# Side-chain choices in a minibinder against a recombinase catalytic domain

The target is a resolvase/invertase-type recombinase catalytic domain-containing protein from Bacillota.

Target sequence: MNKKSAWIYCRIDAPEDIHGALKGQYERLETYASQMGFSVVGSSQDLGSGLHFDRPGLQAVLEAAKAESFQILLVDSVSRIGRDMAKTMNFIQTINGCRISIYSPMEGKIKLSDFIMPPFQLR

Starting minibinder, 79 residues: SSEEEKKIRFLEKLLKMGEKKLSPEAREKLEEHIEEVKKDPKVDLNFWLFMYRMIVKNKGGELTKEEFEELVKEVKKIQ

Co-folded model of the target and the binder:
């Protein structure tokens, strides 16, 4: 098999998952991985705000990335990584530095260049 | 607050623009994200604007440079 290996990361902005939203994210991403030809090799999840990046599940992604355990990071949308723009960009840069690409069913391939503002030119 | 109200109206504007640029399924998922953000008063509109552009592009639509620049100017007036 020469499929790229993928890690699934899920997050909801709540202290408990009483509605099965994390399972829903995981199942959508597992289906997406199959459609894209990726092999899921791990997963992690968090309960909590997207404003803080010290989440255990997100740190597990970073640890696995540094261990070269996977090649593709799958998230349900970029907002699952976080909602702080600078911290999200820094995370993307870190993950890309480990030679890992990030994909979402909603956004497609997520690249650092997607966060470039146009230059100031209007008044 | 007034700033929070302006942020919510901006997000609702993005959703309405999405009626012509996104599939019904993609719009429904965007609605879910916007409702989540409405429960959190610390909304960063720049983040949502970049997310919106990425979604439109991925779904085969187009947000022109001119449209994007106008939205950037609106965000600067709010926050």
């Amino acid at each position: 098999m020469n499929k790229k290996s993928a890690w699934i990361y899920c997050r909801i902005d709540a202290p408990e998952d009483i509605h099965g939203a994390l399972k829903g994210q995981y199942e959508r991403l597992e289906t997406y991985a199959s459609q894209m030809g990726f092999s899921v090799v791990g997963s992690s999840q968090d309960l909590g705000s997207g404003l803080h990046f010290d989440r255990p599940g997100l740190q597990a992604v970073l640890e696995a990335a540094k261990a070269e355990s996977f090649q593709i990071l799958l998230v349900d949308s970029v907002s699952r990584i976080g909602r702080d723009m600078a911290k999200t960009m820094n995370f993307i840069q870190t993950i890309n530095g480990c030679r890992i690409s990030i994909y979402s069913p909603m956004e497609g391939k997520i690249k650092l260049s997607d966060f470039i503002m146009p230059p100031f030119q209007l008044r | 607050s007034s700033e929070e109200e302006k942020k919510i109206r901006f997000l609702e504007k993005l959703l309405k623009m999405g009626e012509k640029k996104l599939s019904p399924e993609a719009r429904e998922k965007l609605e879910e994200h916007i409702e989540e953000v409405k429960k959190d008063p610390k909304v960063d509109l720049n983040f949502w604007l970049f997310m919106y552009r990425m979604i439109v592009k991925n779904k085969g639509g187009e947000l022109t440079k001119e449209e994007f620049e106008e939205l950037v100017k609106e965000v600067k007036k709010i926050q």

The target site combines a largely nonpolar surface (V78, M85, T88, F115, M117), a polar patch (D13, S79, R80, R83) and exposed backbone around M106 and I116. Binder helix 3 lies across the nonpolar surface and reaches that backbone, while helix 2 and the following loop face the polar patch.

All structures and binding effects here are model predictions, so experiments might show something different. Each variant is compared with the parent, the best design so far. Substitutions always refer to the binder.

## 1. F47Y and K59N

Binder F47 rests against target V78, S79, R83, M85, T88 and F115, while K59 hydrogen-bonds to the target backbone at P105. With both replaced, the modelled interface improves, and this variant becomes the parent.

Y47 keeps much of the packing and adds hydrogen bonds to target T88 and the backbone of V78 and G82. N59 bonds to the target backbone at M106. Either substitution could account for the gain.

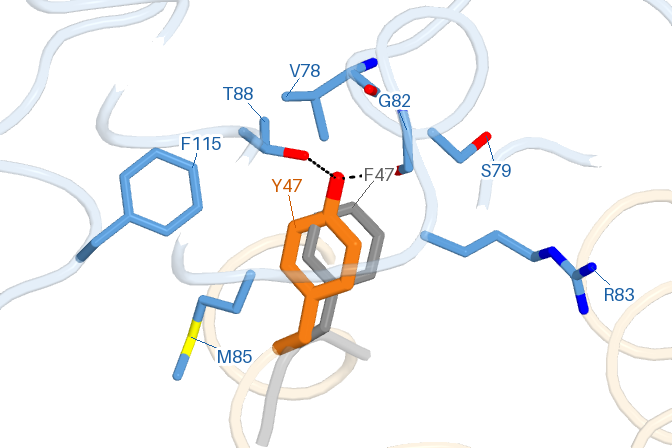
F47Y beside target V78, G82, T88 and F115, with the old side chain gray, the new one orange and target residues blue. Here and below, any dashes link polar atoms that lie close in one sampled model; the text follows the consensus of the predictions, so the two can differ.

## 2. E69M and K76W

In binder helix 4, E69 touches target F120, and K76 has no lasting contact. The predicted effect is strongly negative, so the parent stays.

The binder can no longer be placed reliably, leaving no contacts to interpret. Trading charged side chains for bulky nonpolar ones may disturb this helix.

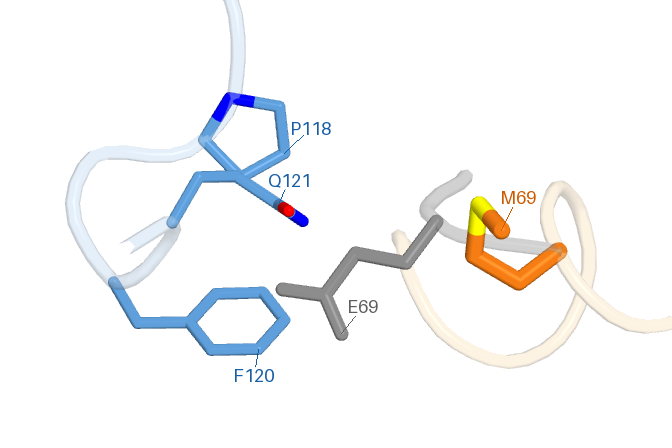
E69M near target P118, F120 and Q121, with the variant laid onto the parent's pose.

## 3. N58S and K76E

Binder N58, in helix 3, hydrogen-bonds to the backbone of target P105 and M106 and lies against M106, E107 and G108. Binder K76 has no regular partner. The modelled interaction gets much weaker, and the pair is dropped.

S58 keeps the bond to target M106 but loses the one to P105, along with some packing; E76 stays unengaged. Serine is probably too short to replace the amide, although K76E may contribute.

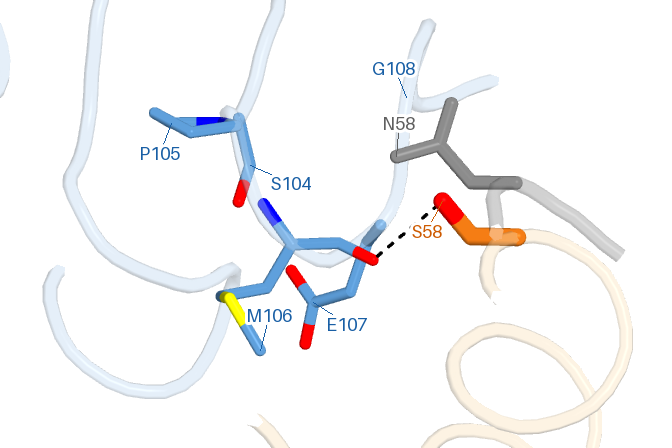
N58S alongside target P105, M106, E107 and G108.

## 4. R53S and K65V

From helix 3, binder R53 hydrogen-bonds to the target backbone at D114 and I116; K65, in helix 4, touches target F120. This pair is predicted to be very harmful and is not kept.

Neither new residue holds a target contact, and binder Y47 loses its bond to target T88. Losing arginine's long reach to backbone carbonyls is a plausible cause, but the substitutions are not separated.

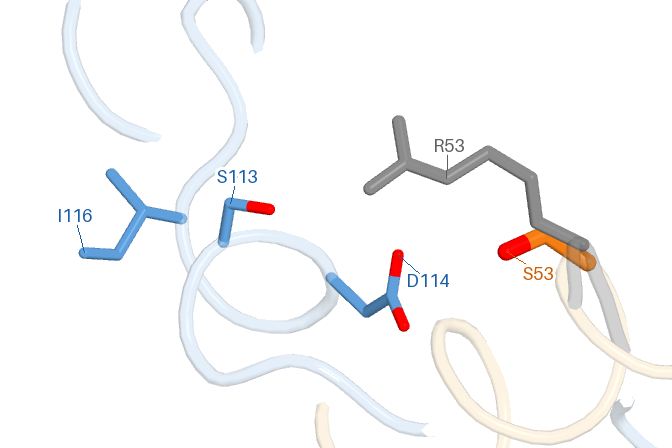
R53S beside target S113, D114 and I116.

## 5. E69R

This substitution reverses the charge of binder E69, which leans on target F120. The modelled interface is about as good as before, and the parent stays.

R69 only grazes target P118, P119 and Q121, suggesting that charge matters little at this edge.

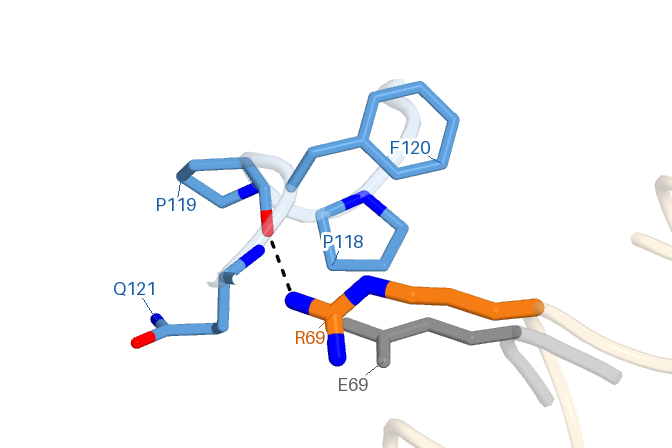
E69R near target P118, P119, F120 and Q121.

## 6. H33D and F50L

Binder H33, in helix 2, just brushes target S77, S79 and M106. F50, in helix 3, sits against target M85, F115, I116 and M117. The modelled interaction gets stronger, and both substitutions are carried forward.

D33 forms a hydrogen bond with target S79 and a salt bridge with R80, while L50 retains contact with target F115 and M117. Binder E36 also gains contact with target D13. An acid beside arginine is an attractive explanation, though leucine may share the credit.

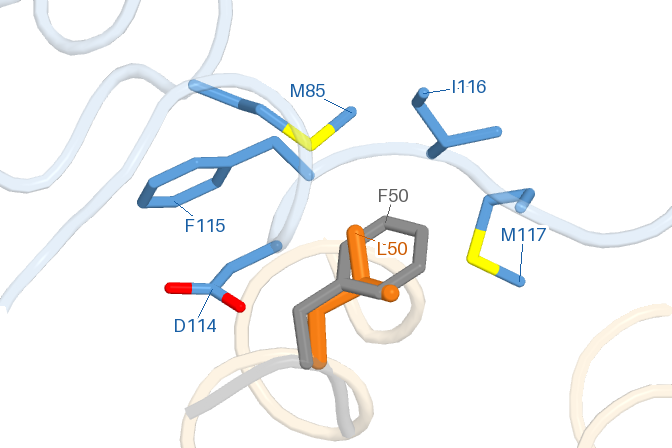
F50L among target M85, F115, I116 and M117.

## 7. D40W

Binder loop residue D40 holds target R83 through a salt bridge and a backbone hydrogen bond. With tryptophan here, the modelled interface deteriorates, so D40 stays.

W40 preserves the backbone bond, hydrogen-bonds to target D13 and touches D13, S49, L51 and R83. However, the salt bridge disappears, as does the bond from binder E36 to the target backbone. The added packing apparently fails to repay those losses.

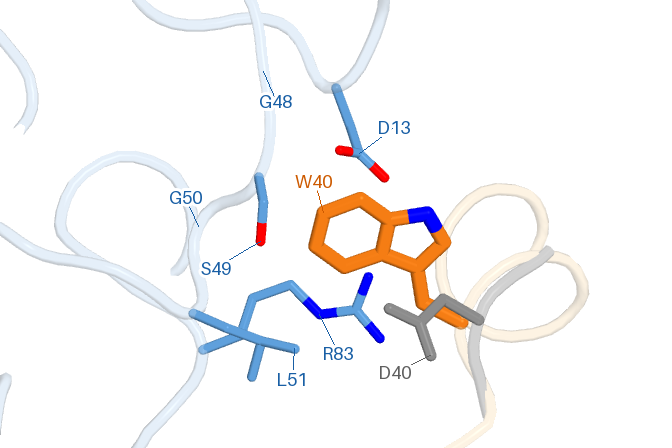
D40W with target D13, S49, L51 and R83.

## 8. Y47F

Binder Y47 nestles among target V78, G82, R83, M85, T88 and F115, hydrogen-bonding to T88 and the G82 backbone. Removing its hydroxyl is predicted to be harmless but no help, and the parent is retained.

F47 packs similarly without those bonds. They therefore seem dispensable, which hints that K59N mattered in variant 1, although the surrounding sequence has since changed.

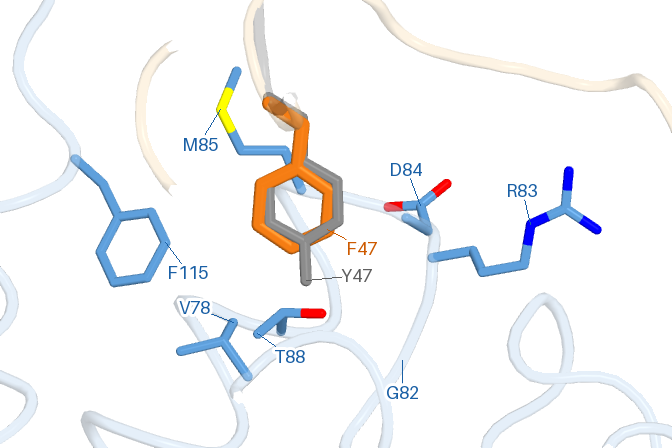
Y47F among target V78, G82, M85, T88 and F115.

## 9. K42Q

In the binder loop, K42 touches target L51 and uses its backbone to hydrogen-bond with target R83. The predicted effect is roughly neutral, leaving the parent in place.

Q42 makes the same contacts, so lysine's charge appears unnecessary for them.

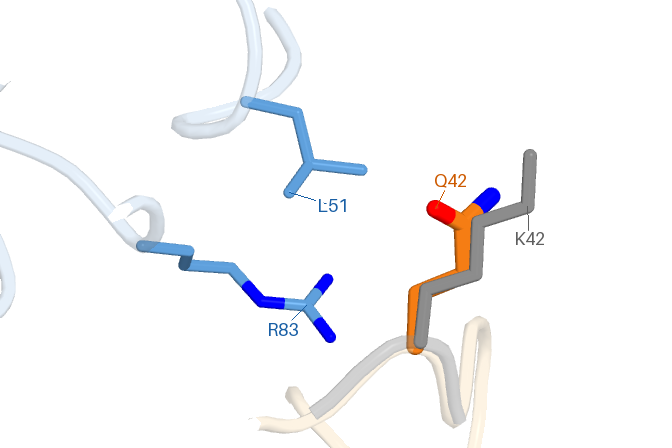
K42Q next to target L51 and R83.

## 10. D40P and Y47F

Binder D40 pairs with target R83, while Y47 occupies the nonpolar surface and bonds to target G82 and T88. The modelled interface deteriorates sharply, and neither substitution is kept.

F47 packs as in variant 8, where it is tolerated, so suspicion falls on proline. P40 has neither a charge nor a backbone NH and only skims target R83. It may also reshape the loop, since binder P41 now contacts target L51 and R83.

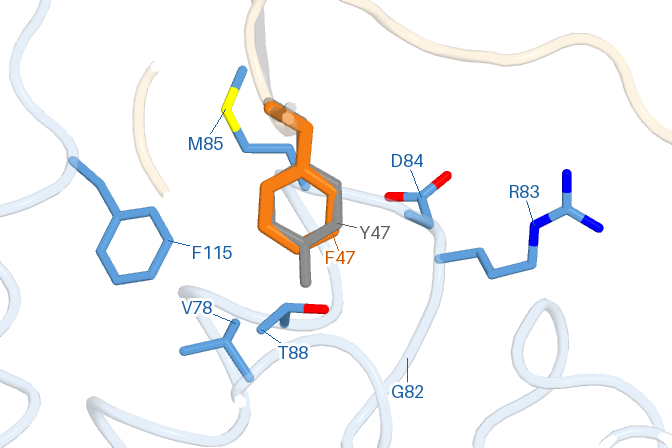
Y47F with target V78, R83, D84, M85 and F115.

## 11. Y47L and I55M

Both positions lie in binder helix 3: Y47 on the surface around target M85, and I55 against target M106 and E107. The modelled interaction stays about as strong, and the parent is unchanged.

L47 keeps contact with target R83, M85 and F115, M55 has the same partners as isoleucine, and binder L50 now reaches target M85. These nonpolar replacements seem to cover the surface adequately.

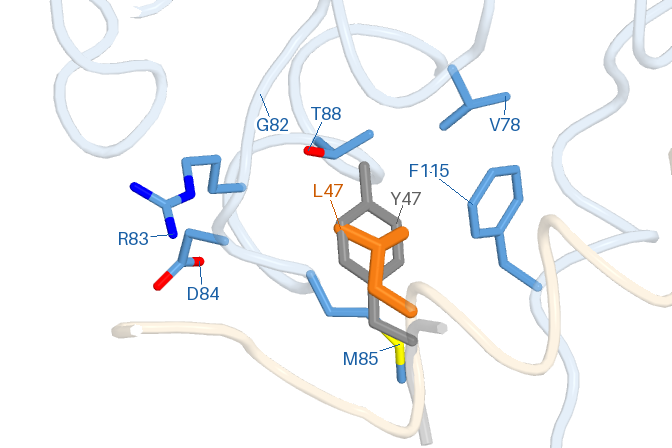
Y47L amid target V78, R83, M85, T88 and F115.

## 12. Y47A and F68Y

Binder Y47 spans the surface between target V78 and F115, and F68, in helix 4, lies on target M117 and P118. Together the substitutions are predicted to be highly harmful and are discarded.

No dependable bound arrangement emerges, so contacts cannot explain the result. Alanine may leave a cavity, or the added hydroxyl at 68 may suit its nonpolar neighbours poorly.

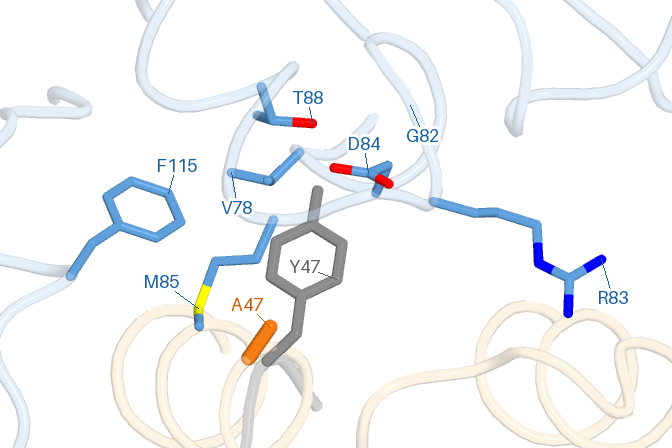
Y47A near target V78, M85 and F115, with the variant superimposed on the parent's pose.

## 13. Y47L

Leucine alone now replaces binder Y47, removing the ring and its hydrogen bonds to target G82 and T88. The predicted effect is negligible, and the parent keeps tyrosine.

L47 again touches target R83, M85 and F115. Taken with phenylalanine, this suggests that the position needs nonpolar bulk more than aromaticity or hydrogen bonding.

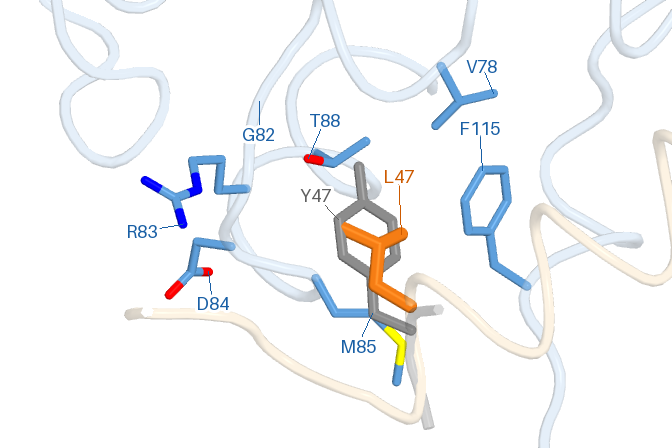
Y47L beside target G82, R83, M85, T88 and F115.

## 14. K29F

Binder K29, in helix 2, touches target M106 and forms a salt bridge with D76, but also sits near the positive charge of target R80. Phenylalanine is predicted to be helpful, giving a new parent.

F29 lies against target S77 and M106. Target R83 changes partners, forming salt bridges with binder D33 and E36 and giving up its bonds to binder D40 and K42. Nonpolar packing, relief of repulsion and this rearrangement may all contribute.

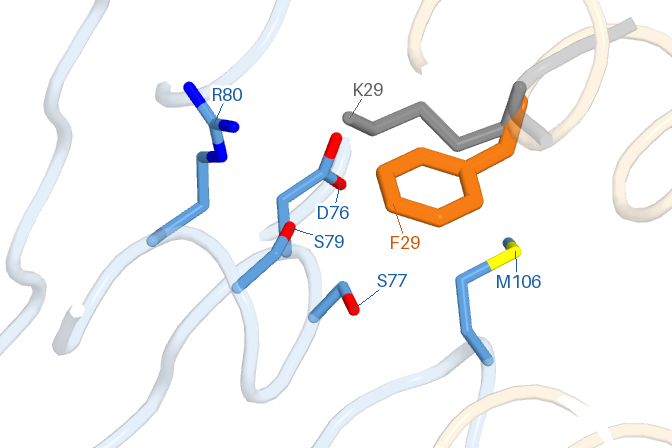
K29F among target D76, S77, R80 and M106.

## 15. F29K and W48I

Binder F29 covers target S77 and M106, whereas W48, in helix 3, hardly reaches target R83. A large negative effect is predicted, and the parent stands.

K29 touches target M106, I48 has no stable contact, and binder D33 and E36 lose their salt bridges to target R83. Undoing the previous gain probably explains part of the drop; tryptophan may also support the binder's own fold.

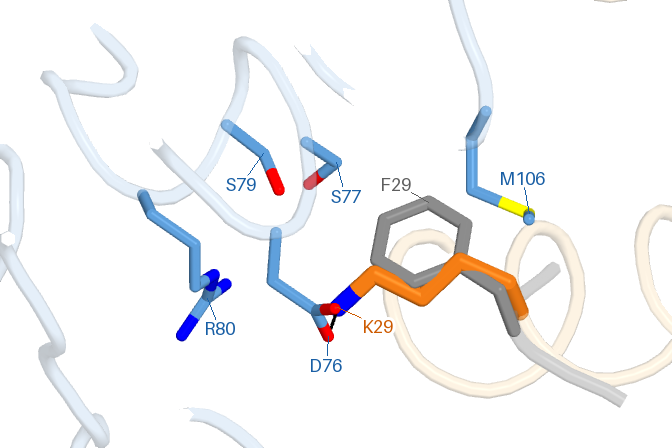
F29K with target D76, S77, R80 and M106.

## 16. E36R and M51G

Binder E36, in helix 2, forms salt bridges with target R80 and R83 and hydrogen-bonds to the backbone of target D13. M51, in helix 3, rests on target V78. The modelled interaction becomes far weaker, so neither substitution is adopted.

R36 puts positive charge beside target R80, binder D33 loses its salt bridges too, and G51 makes only glancing contact. Repulsion, lost packing and glycine's tendency to loosen a helix are all plausible causes.

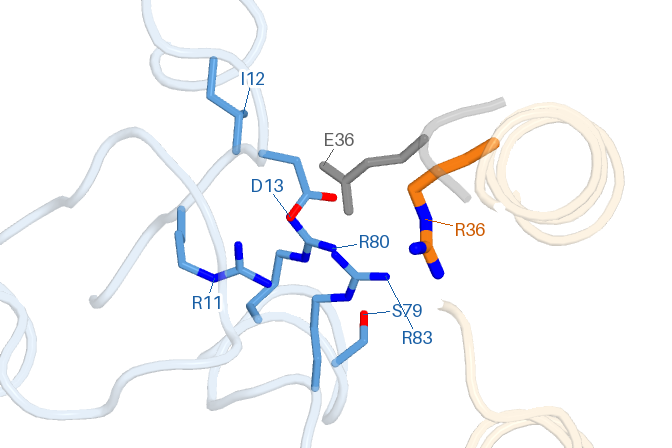
E36R near target D13, S79, R80 and R83.

## The best design and what the target favors

Variant 14 is the best overall. It carries K29F, H33D, F47Y, F50L and K59N, and its confidently modelled interface is much improved over the start.

Final sequence: SSEEEKKIRFLEKLLKMGEKKLSPEAREFLEEDIEEVKKDPKVDLNYWLLMYRMIVKNNGGELTKEEFEELVKEVKKIQ

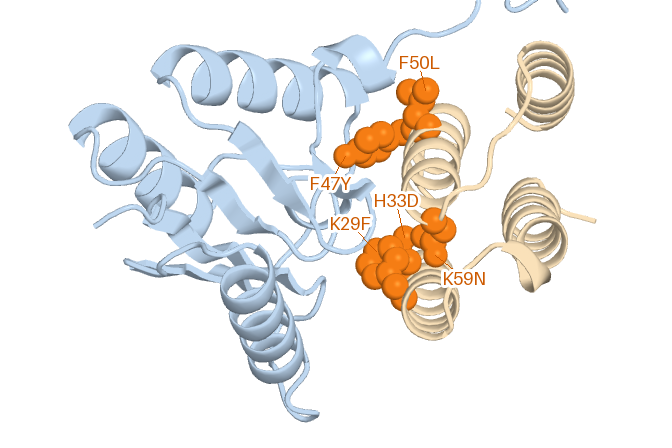
The final complex, with the target pale blue, the binder pale orange and side chains that differ from the start as orange spheres.

The predictions favor a nonpolar face on binder helix 3, with positions 47, 50 and 51 covering target V78, M85, F115 and M117. Tyrosine, phenylalanine and leucine all serve at 47. Binder F29 and I55 extend the packing to target M106, and F68 and V72 to target M117 and P118.

Around this core, they favor acids at binder 33 and 36, facing target R80 and R83, and hydrogen-bond donors long enough to reach the target backbone, as R53 and N58 do. Support for these polar choices comes from paired substitutions, so their individual weight is uncertain. Binder positions 42 and 69 appear more forgiving.

The predictions argue against positive charge near target R80 and against tryptophan or proline at binder 40. More tentatively, they discourage very small side chains at binder 47, 51, 53 and 58, replacing W48, and placing bulky nonpolar residues at 69 and 76 together.